# Side-chain swaps in a minibinder against a Helicobacter pylori helicase-like domain

The target is a DNA2/NAM7 helicase-like C-terminal domain-containing protein from Helicobacter pylori, possibly just one domain of it.

Target sequence: MIKNTSQFYDPKNIIRWINVEREHQLEKTSRYNKDQVQKIIELLEQINRALNQRKIRKTIGIITPYNAQKRCLRSEVEKCGFKNFDELKIDTVDAFQGEEADIIIYSTVKTYGNLSFLLDSKRLNVAISRAKENLIFVGKKSFFENLRSDEKNIFSAILQVCR

Starting binder, 65 residues: MSKKQFLKQFKNFLRFIKAFKKRGHKKAMEMIADNAREFIRFESKGLSKKEIKKAFKEIEKIVNS

Backbone model:
């Protein structure tokens, strides 16, 4: 049943990056990445199992810059029927409102092309400010690592502190 | 956003700045601190001038410690 037994969820590691290599897909004016959706489902399964074992409940926020990805996430995550979350919100970064979540999962989606949309500091601030305990990025590490150093790239700085 | 919401979310920034500093990641810590400073500028409408000044000072306290 479980093919990957590595722990994606470690509450002591406050920030993590889970690598997904598959290139994103296009939907008219938006973008999505099905492999990131699947990886997020695997992550949620591990979190849900860990919470059940500890007999505790937590809140989850899943955010992404792209509407197409939000729709994929909502559709696929709803099918799973997770039972150990007090709340699970899925929205775009721009529309995400409300209080913090214990765990924030950020689906970056984009794997090639211009990074400027993702580097908007206001969007990045949503991810950071909403995470009470853990912030987990899901995306293609090399896309963010290989950009020119003359641009401010907080994603590359985050990758330096992630294992 | 409300003052209460701002303070909760601002604490999350401070926690990340402290964590990066403790782990010796100075460049990443400074970049998160810059984002925290921008967060104050854009989201602090519910705070007094003194509270805003205190928030900036809290960032510098960590950065320069």
């Amino acid at each position: 049943m479980i093919k990957n037994t590595s722990q994606f969820y470690d509450p002591k590691n406050i920030i993590r990056w889970i690598n997904v290599e598959r290139e994103h897909q296009l939907e008219k004016t938006s973008r999505y990445n099905k492999d990131q959706v699947q990886k997020i489902i695997e992550l949620l399964e591990q979190i849900n199992r860990a919470l059940n074992q500890r007999k505790i409940r937590k809140t989850i926020g899943i955010i992404t810059p792209y509407n197409a990805q939000k729709r994929c996430l909502r559709s696929e995550v709803e099918k799973c029927g997770f039972k150990n979350f007090d709340e699970l919100k899925i929205d775009t970064v721009d529309a995400f409102q409300g209080e913090e979540a214990d765990i924030i999962i950020y689906s970056t989606v984009k794997t090639y092309g211009n990074l400027s949309f993702l580097l908007d500091s206001k969007r990045l601030n949503v991810a950071i400010s909403r995470a009470k305990e853990n912030l987990i990025f899901v995306g293609k590490k090399s896309f963010f690592e290989n950009l020119r150093s003359d641009e401010k790239n907080i994603f590359s700085a985050i990758l330096q502190v992630c294992r | 956003m409300s003052k209460k919401q701002f303070l909760k979310q601002f604490k999350n920034f401070l926690r990340f700045i402290k964590a990066f500093k403790k782990r010796g990641h100075k460049k990443a810590m400074e970049m998160i601190a810059d984002n925290a400073r921008e967060f104050i500028r854009f989201e602090s409408k519910g705070l007094s001038k003194k509270e805003i000044k205190k928030a900036f000072k809290e960032i510098e306290k960590i950065v320069n410690s």

The site spans two helical stretches of the target, around Ser121 to Arg130 and Ile154 to Val161, plus neighboring loops and the strand residues Ile15 and Leu135. The binder faces it with helices 1 and 2. All structures here are modeled, so read every binding effect as a prediction.

Each variant is built on, and compared with, the best design so far, which I call the working design.

## 1. R15E and F20Y

Note that R15E with F20Y is expected to weaken the complex severely. In the working design, binder Arg15 hydrogen-bonds to the backbone of target Ala131 and Lys132 and touches Glu133, while binder Phe20 rests on Ile15 and Val161. The variant has no reliable placement. Putting an acid beside target Glu133 may hurt, but the swaps can't be separated.

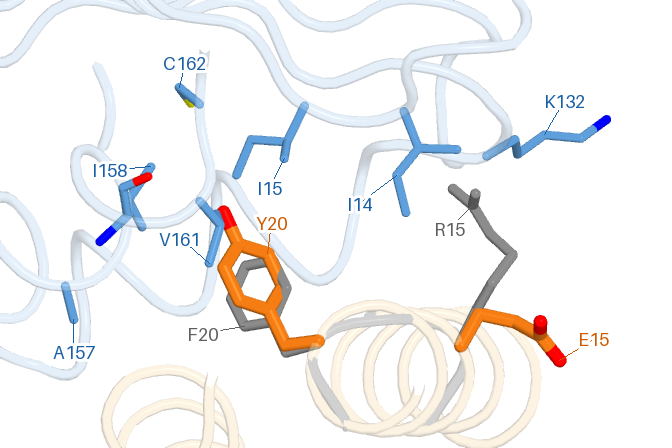
R15E and F20Y laid onto the earlier pose near target Ile15, Lys132 and Val161, with old side chains gray, new ones orange and target residues blue. Here and below, any dashes link polar atoms that lie close in one sampled model; the text follows the consensus of the predictions, so the two can differ.

## 2. R15G and A28D

With R15G and A28D, engagement with the target likely fades sharply, and the binding mode becomes uncertain. Glycine removes the side chain that reaches the backbone of target Ala131 and Lys132, and it tends to destabilize helices. Aspartate puts a charge where binder Ala28 meets target Ala157. Either could be costly.

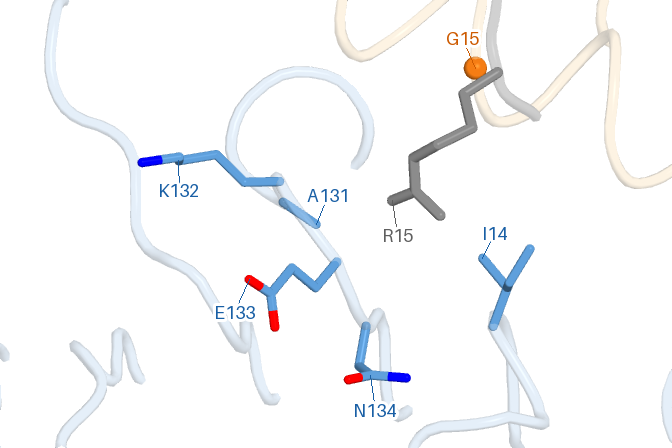
R15G beside target Ala131, Lys132 and Glu133.

## 3. K8H and M31E

The binder is altered by K8H and M31E, and its predicted grip loosens. Binder Lys8 lies against target Glu100, and Met31 against Lys152, Asn153 and Ile154. The variant can't be positioned with confidence, but lost charge complementarity at Glu100 or a carboxylate next to Ile154 might explain the drop.

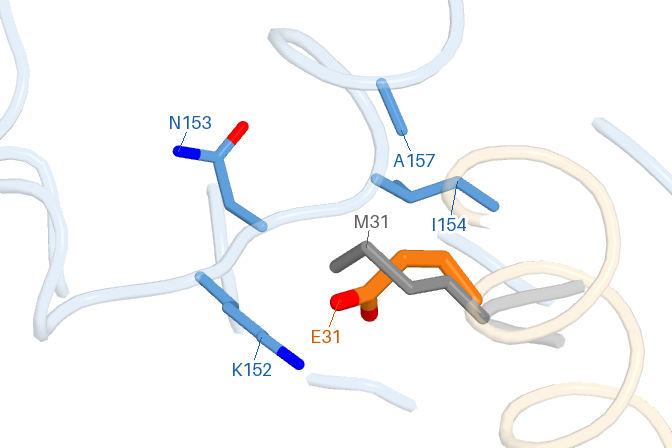
M31E near target Lys152, Asn153 and Ile154.

## 4. R15N and F20Y

Against the target, R15N with F20Y makes for a worse predicted binder. Tyr20 keeps phenylalanine's contacts with target Ile15 and Val161, but Asn15 holds nothing steadily, probably being too short. Binder Met31 picks up Ala157, while Asn12 and Phe39 lose packing on Ser129 and Asn35 loses a hydrogen bond to Asn125. The drop is milder than in variant 1, so asparagine seems less disruptive than glutamate here.

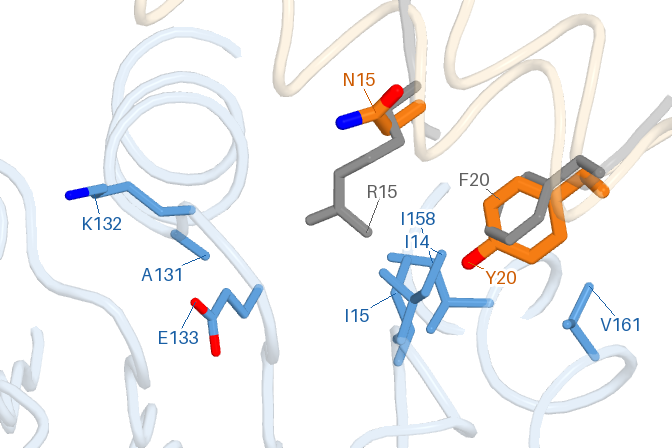
R15N and F20Y with target Ile15, Lys132, Glu133 and Val161.

## 5. F20N and A28S

It would seem that F20N with A28S leaves predicted affinity much lower. No dependable binding mode emerges. Both swaps put polar groups against nonpolar target residues: Ile15 and Val161 for binder position 20, and Ala157 for position 28. Shedding water there without gaining hydrogen bonds is a plausible penalty.

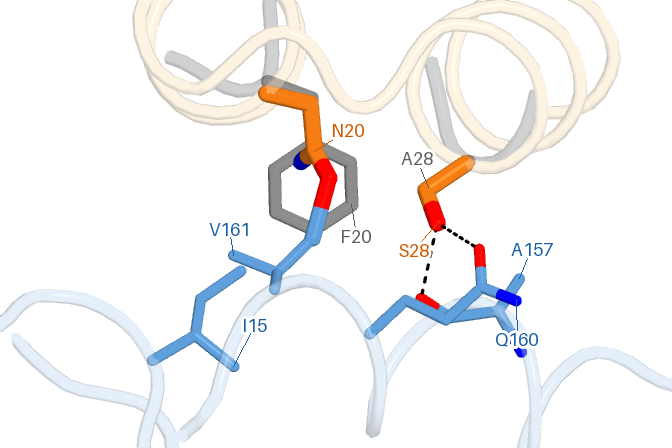
F20N and A28S facing target Ile15, Ala157 and Val161.

## 6. H25L

H25L is expected to weaken the complex. In the loop after binder helix 1, leucine touches target Val161 just as histidine does. Elsewhere, binder Lys8 gains a salt bridge to Glu99 and Phe42 meets Lys122, but Asn35 loses packing and a hydrogen bond with Asn125. The local contact doesn't explain the result, though a shift of the whole binder might.

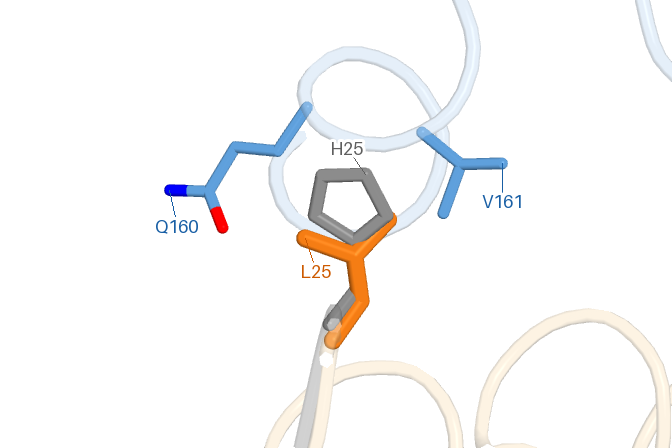
H25L next to target Gln160 and Val161.

## 7. Q9D and H25M

The Q9D/H25M variant's engagement likely falls off steeply, leaving its position unresolved. In the working design, binder Gln9 lies against target Ser129 and Arg130 and hydrogen-bonds to the latter, while His25 touches Val161. Aspartate might suit an arginine, but the acidic target Glu100 is also close. Neither swap can be singled out.

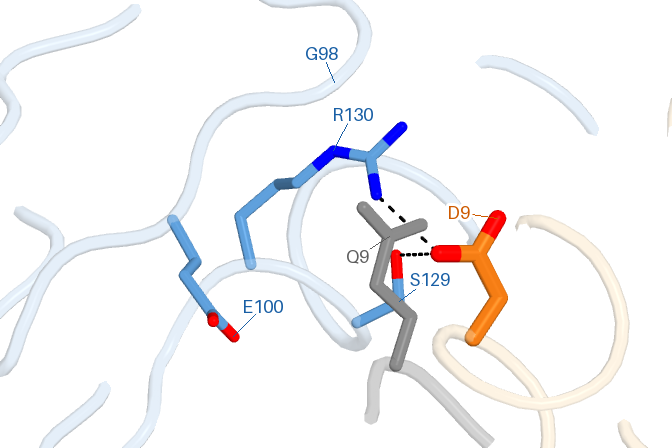
Q9D among target Glu100, Ser129 and Arg130.

## 8. N12E and R15E

After N12E and R15E, the modeled grip is far looser, with no convincing docked arrangement. Binder Asn12 and Arg15 normally hydrogen-bond to the target backbone at Ser129, Ala131 and Lys132. Glutamates can't donate hydrogen bonds to backbone carbonyls, and they may also be repelled by target Glu100 and Glu133.

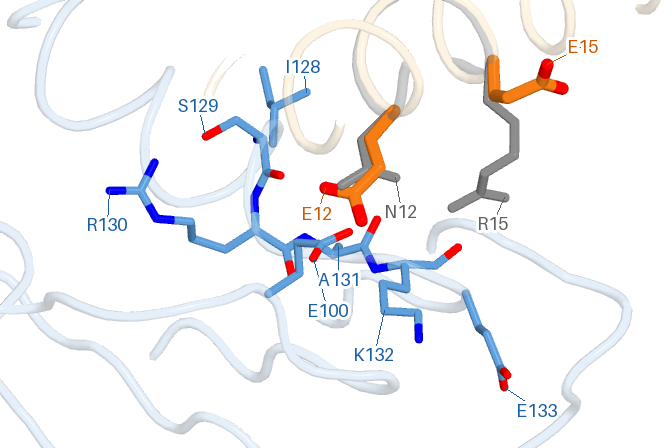
N12E and R15E laid onto the earlier pose beside target Glu100 and Ser129 through Glu133.

## 9. Q9N

Q9N makes for a better binder in the predictions. The shorter amide stays against target Ser129 but gives up Arg130, hydrogen bond included, and binder Asn35 loses its packing on Asn125. These losses don't explain a gain, although asparagine has less flexibility to surrender on binding. Q9N joins the working design.

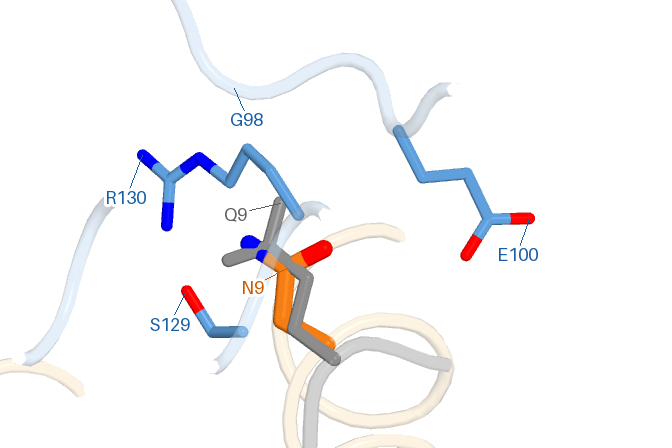
Q9N beside target Ser129 and Arg130.

## 10. F39S

F39S appears to leave computed affinity lower. On binder helix 2, Phe39 covers target Ser129, whereas serine only grazes Asn125. The ring probably provides surface coverage that a small side chain can't, even over a polar residue.

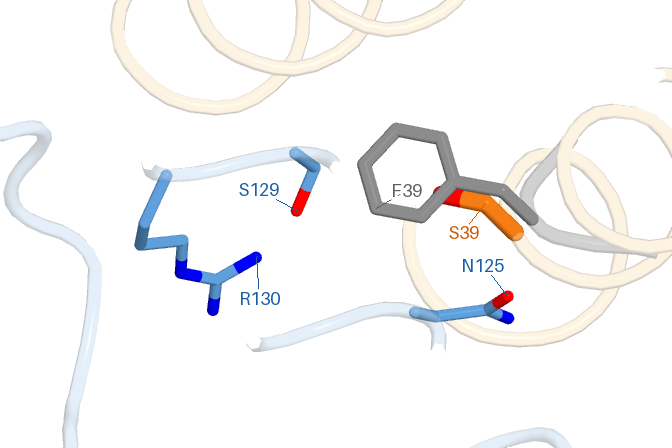
F39S opposite target Asn125, Ser129 and Arg130.

## 11. K27R and F39T

Note that K27R with F39T is expected to weaken the complex. Neither lysine nor arginine at binder position 27 has a lasting target contact. Thr39 touches and hydrogen-bonds to target Asn125 but leaves Ser129. Alongside variant 10, this suggests a new hydrogen bond doesn't repay losing the ring.

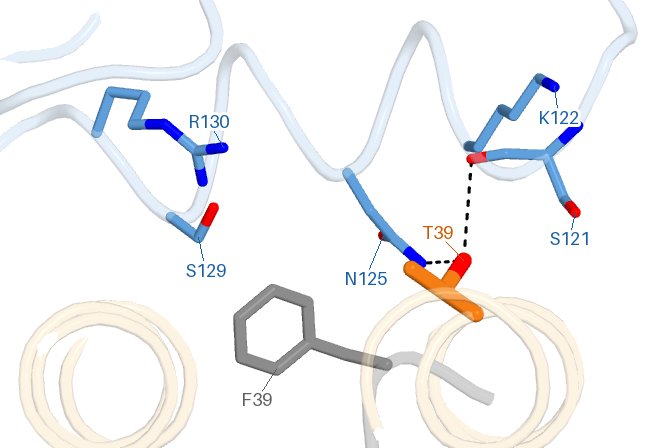
F39T near target Asn125 and Ser129.

## 12. F13L and F16L

With F13L and F16L, engagement likely fades. Binder position 13 keeps target Ile128 and Ser129 but loses Asn125. Position 16 retains Ile128 while losing Ile14, Ala131 and Leu135, and binder Phe39 slips off Ser129. Leucine is hydrophobic too, so the pair's problem is probably size and shape.

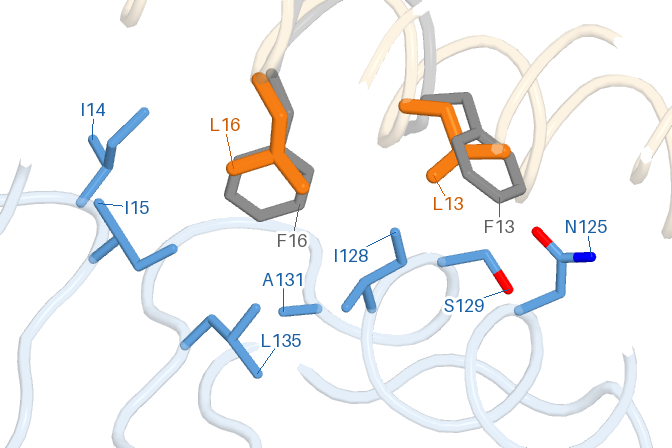
F13L and F16L against target Ile14, Asn125, Ile128, Ala131 and Leu135.

## 13. N12Q

The binder is altered by N12Q, which loosens its predicted grip. In the working design, Asn12 hydrogen-bonds to target Glu100 and the Ser129 backbone. Glutamine still touches Ser129 and Ala131 and adds Lys132, but makes neither bond, and binder Phe16 loses Ala131. One extra methylene apparently carries the amide out of register.

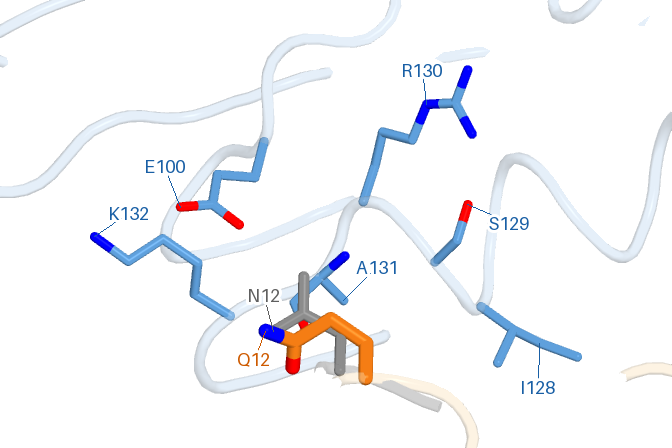
N12Q with target Glu100, Ser129, Ala131 and Lys132.

## 14. K57D

Against the target, K57D makes for an essentially unchanged predicted binder. Position 57 sits on binder helix 3, where neither residue engages the target, which likely explains why reversing the charge matters so little. The working design keeps lysine.

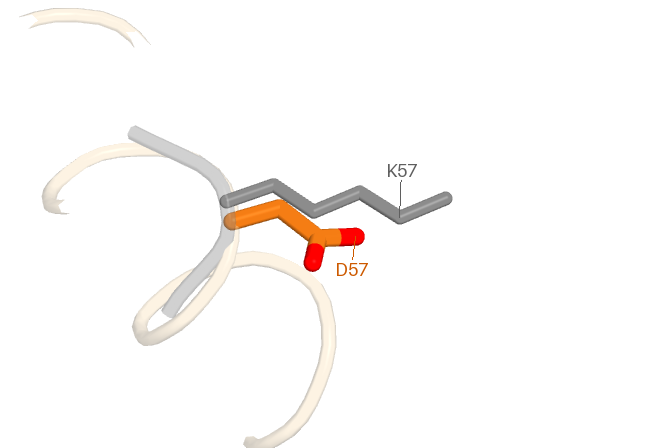
K57D, with no target residue close enough to be drawn.

## 15. F20L and F42Q

It would seem that F20L with F42Q leaves predicted affinity higher. Binder Phe42 has no persistent target contact, whereas Gln42 hydrogen-bonds to Ser121 and Asn125 and leans on Lys122. Binder Glu38 loses its own bond to Ser121, and Leu20 keeps Val161 but releases Ile15. An amide suits that polar end of the target helix, though its contribution isn't isolated. Both swaps carry forward.

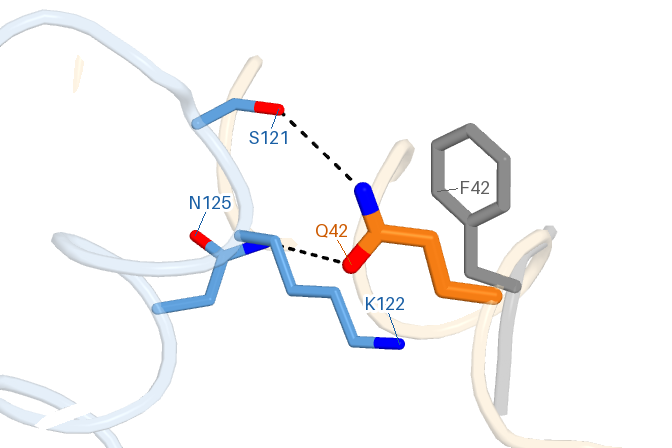
F42Q facing target Ser121, Lys122 and Asn125.

## 16. N35S

N35S is expected to weaken the complex. Binder Asn35 hydrogen-bonds to target Asn125 through both its backbone and its side chain. Serine merely brushes Asn125 and Ile154, so it is probably too short to preserve the pairing.

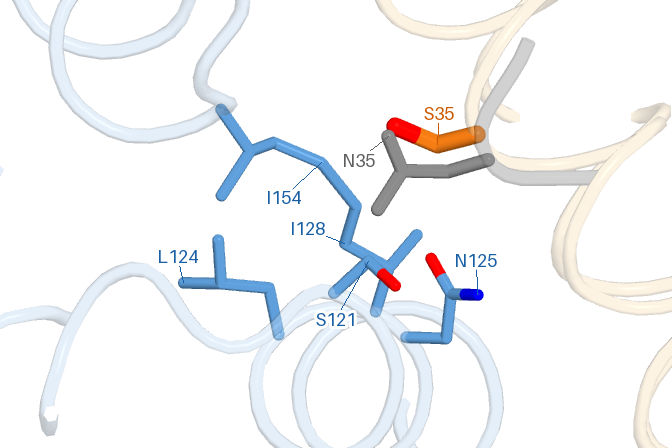
N35S between target Asn125 and Ile154.

## 17. M31G

The M31G variant's engagement likely stays about steady. Methionine's contacts with target Lys152 and Asn153 give way to a faint touch on Ile154. Binder Asn35 gains Ile128, while Leu20 loses Val161. Methionine's packing thus seems dispensable, hinting that variant 3 suffers from the added acid or from K8H. The working design keeps Met31.

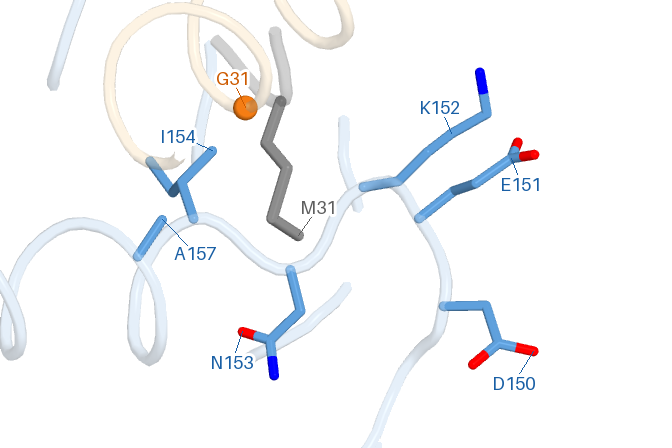
M31G beside target Lys152, Asn153 and Ile154.

## 18. K27E and I32F

With K27E and I32F, the modeled grip tightens. Binder Ile32 reaches only target Ile154, but Phe32 spans Ile15, Ile128, Ile154 and Ile158. Glu27 just skims Gln160, where lysine holds nothing steadily. Better filling of the isoleucine cluster is the likelier cause, though neither swap is tested alone. Both enter the working design.

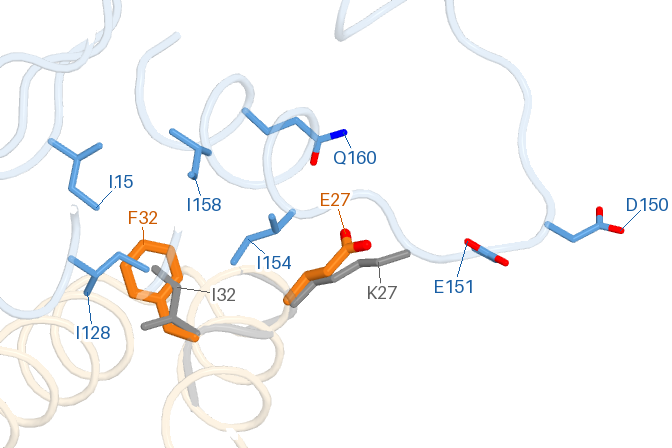
I32F and K27E with target Ile15, Ile128, Ile154, Ile158 and Gln160.

## 19. A28R and N35E

A28R with N35E makes for a far worse predicted binder, with no trustworthy placement on the target. Arginine may crowd target Ala157, where binder Ala28 sits, and glutamate replaces the amide paired with target Asn125. Either could be responsible, and both swaps are dropped.

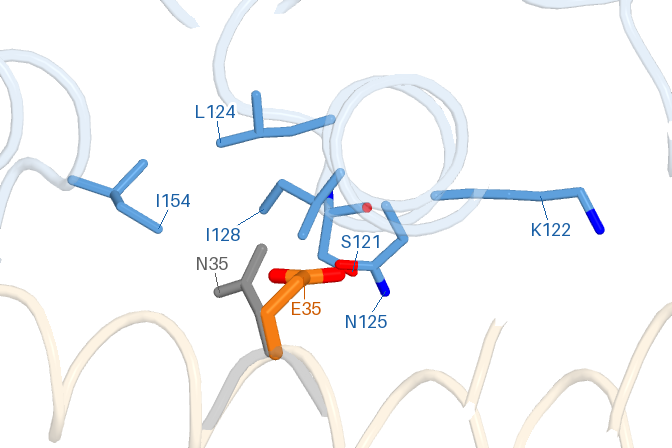
N35E laid onto the earlier pose near target Asn125, Ile128 and Ile154.

## The overall best design

Variant 18 is the best, carrying Q9N, F20L, K27E, I32F and F42Q. It is predicted to bind far better than the start, with a confidently modeled interface.

Final sequence: MSKKQFLKNFKNFLRFIKALKKRGHKEAMEMFADNAREFIRQESKGLSKKEIKKAFKEIEKIVNS

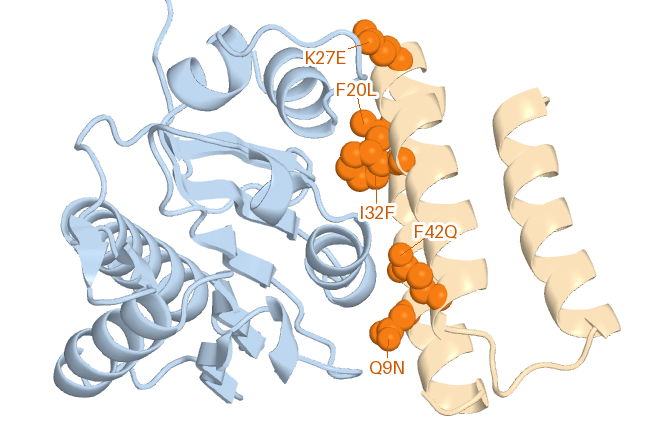
The final complex, with the target pale blue, the binder pale orange and side chains that differ from the start as orange spheres.

## What this target wants

The predictions favor a well-filled hydrophobic center. Binder Phe13, Phe16 and Phe32 gather around target Ile128, with the latter two extending across Ile14, Ile15, Leu135, Ile154 and Ile158. Phe39 covers Asn125 and Ser129. Toward the edge, leucine serves at position 20 and histidine at 25, both against Val161, while small Ala28 meets Ala157.

Around that center, they favor hydrogen-bonding groups of matching length: binder Asn9 and Asn12 at the Ser129 backbone, Arg15 at the Lys132 backbone, Asn35 at Asn125, and Gln42 at Ser121 and Asn125. Binder positions 31 and 57 tolerate glycine and aspartate, respectively.

The models disfavor shrinking Phe39 or the Phe13/Phe16 pair, and lengthening Asn12 or shortening Asn35. On the weaker evidence of paired swaps, they also argue against acids at binder positions 9, 12, 15 and 35, asparagine at 20, and polar or bulky residues at 28.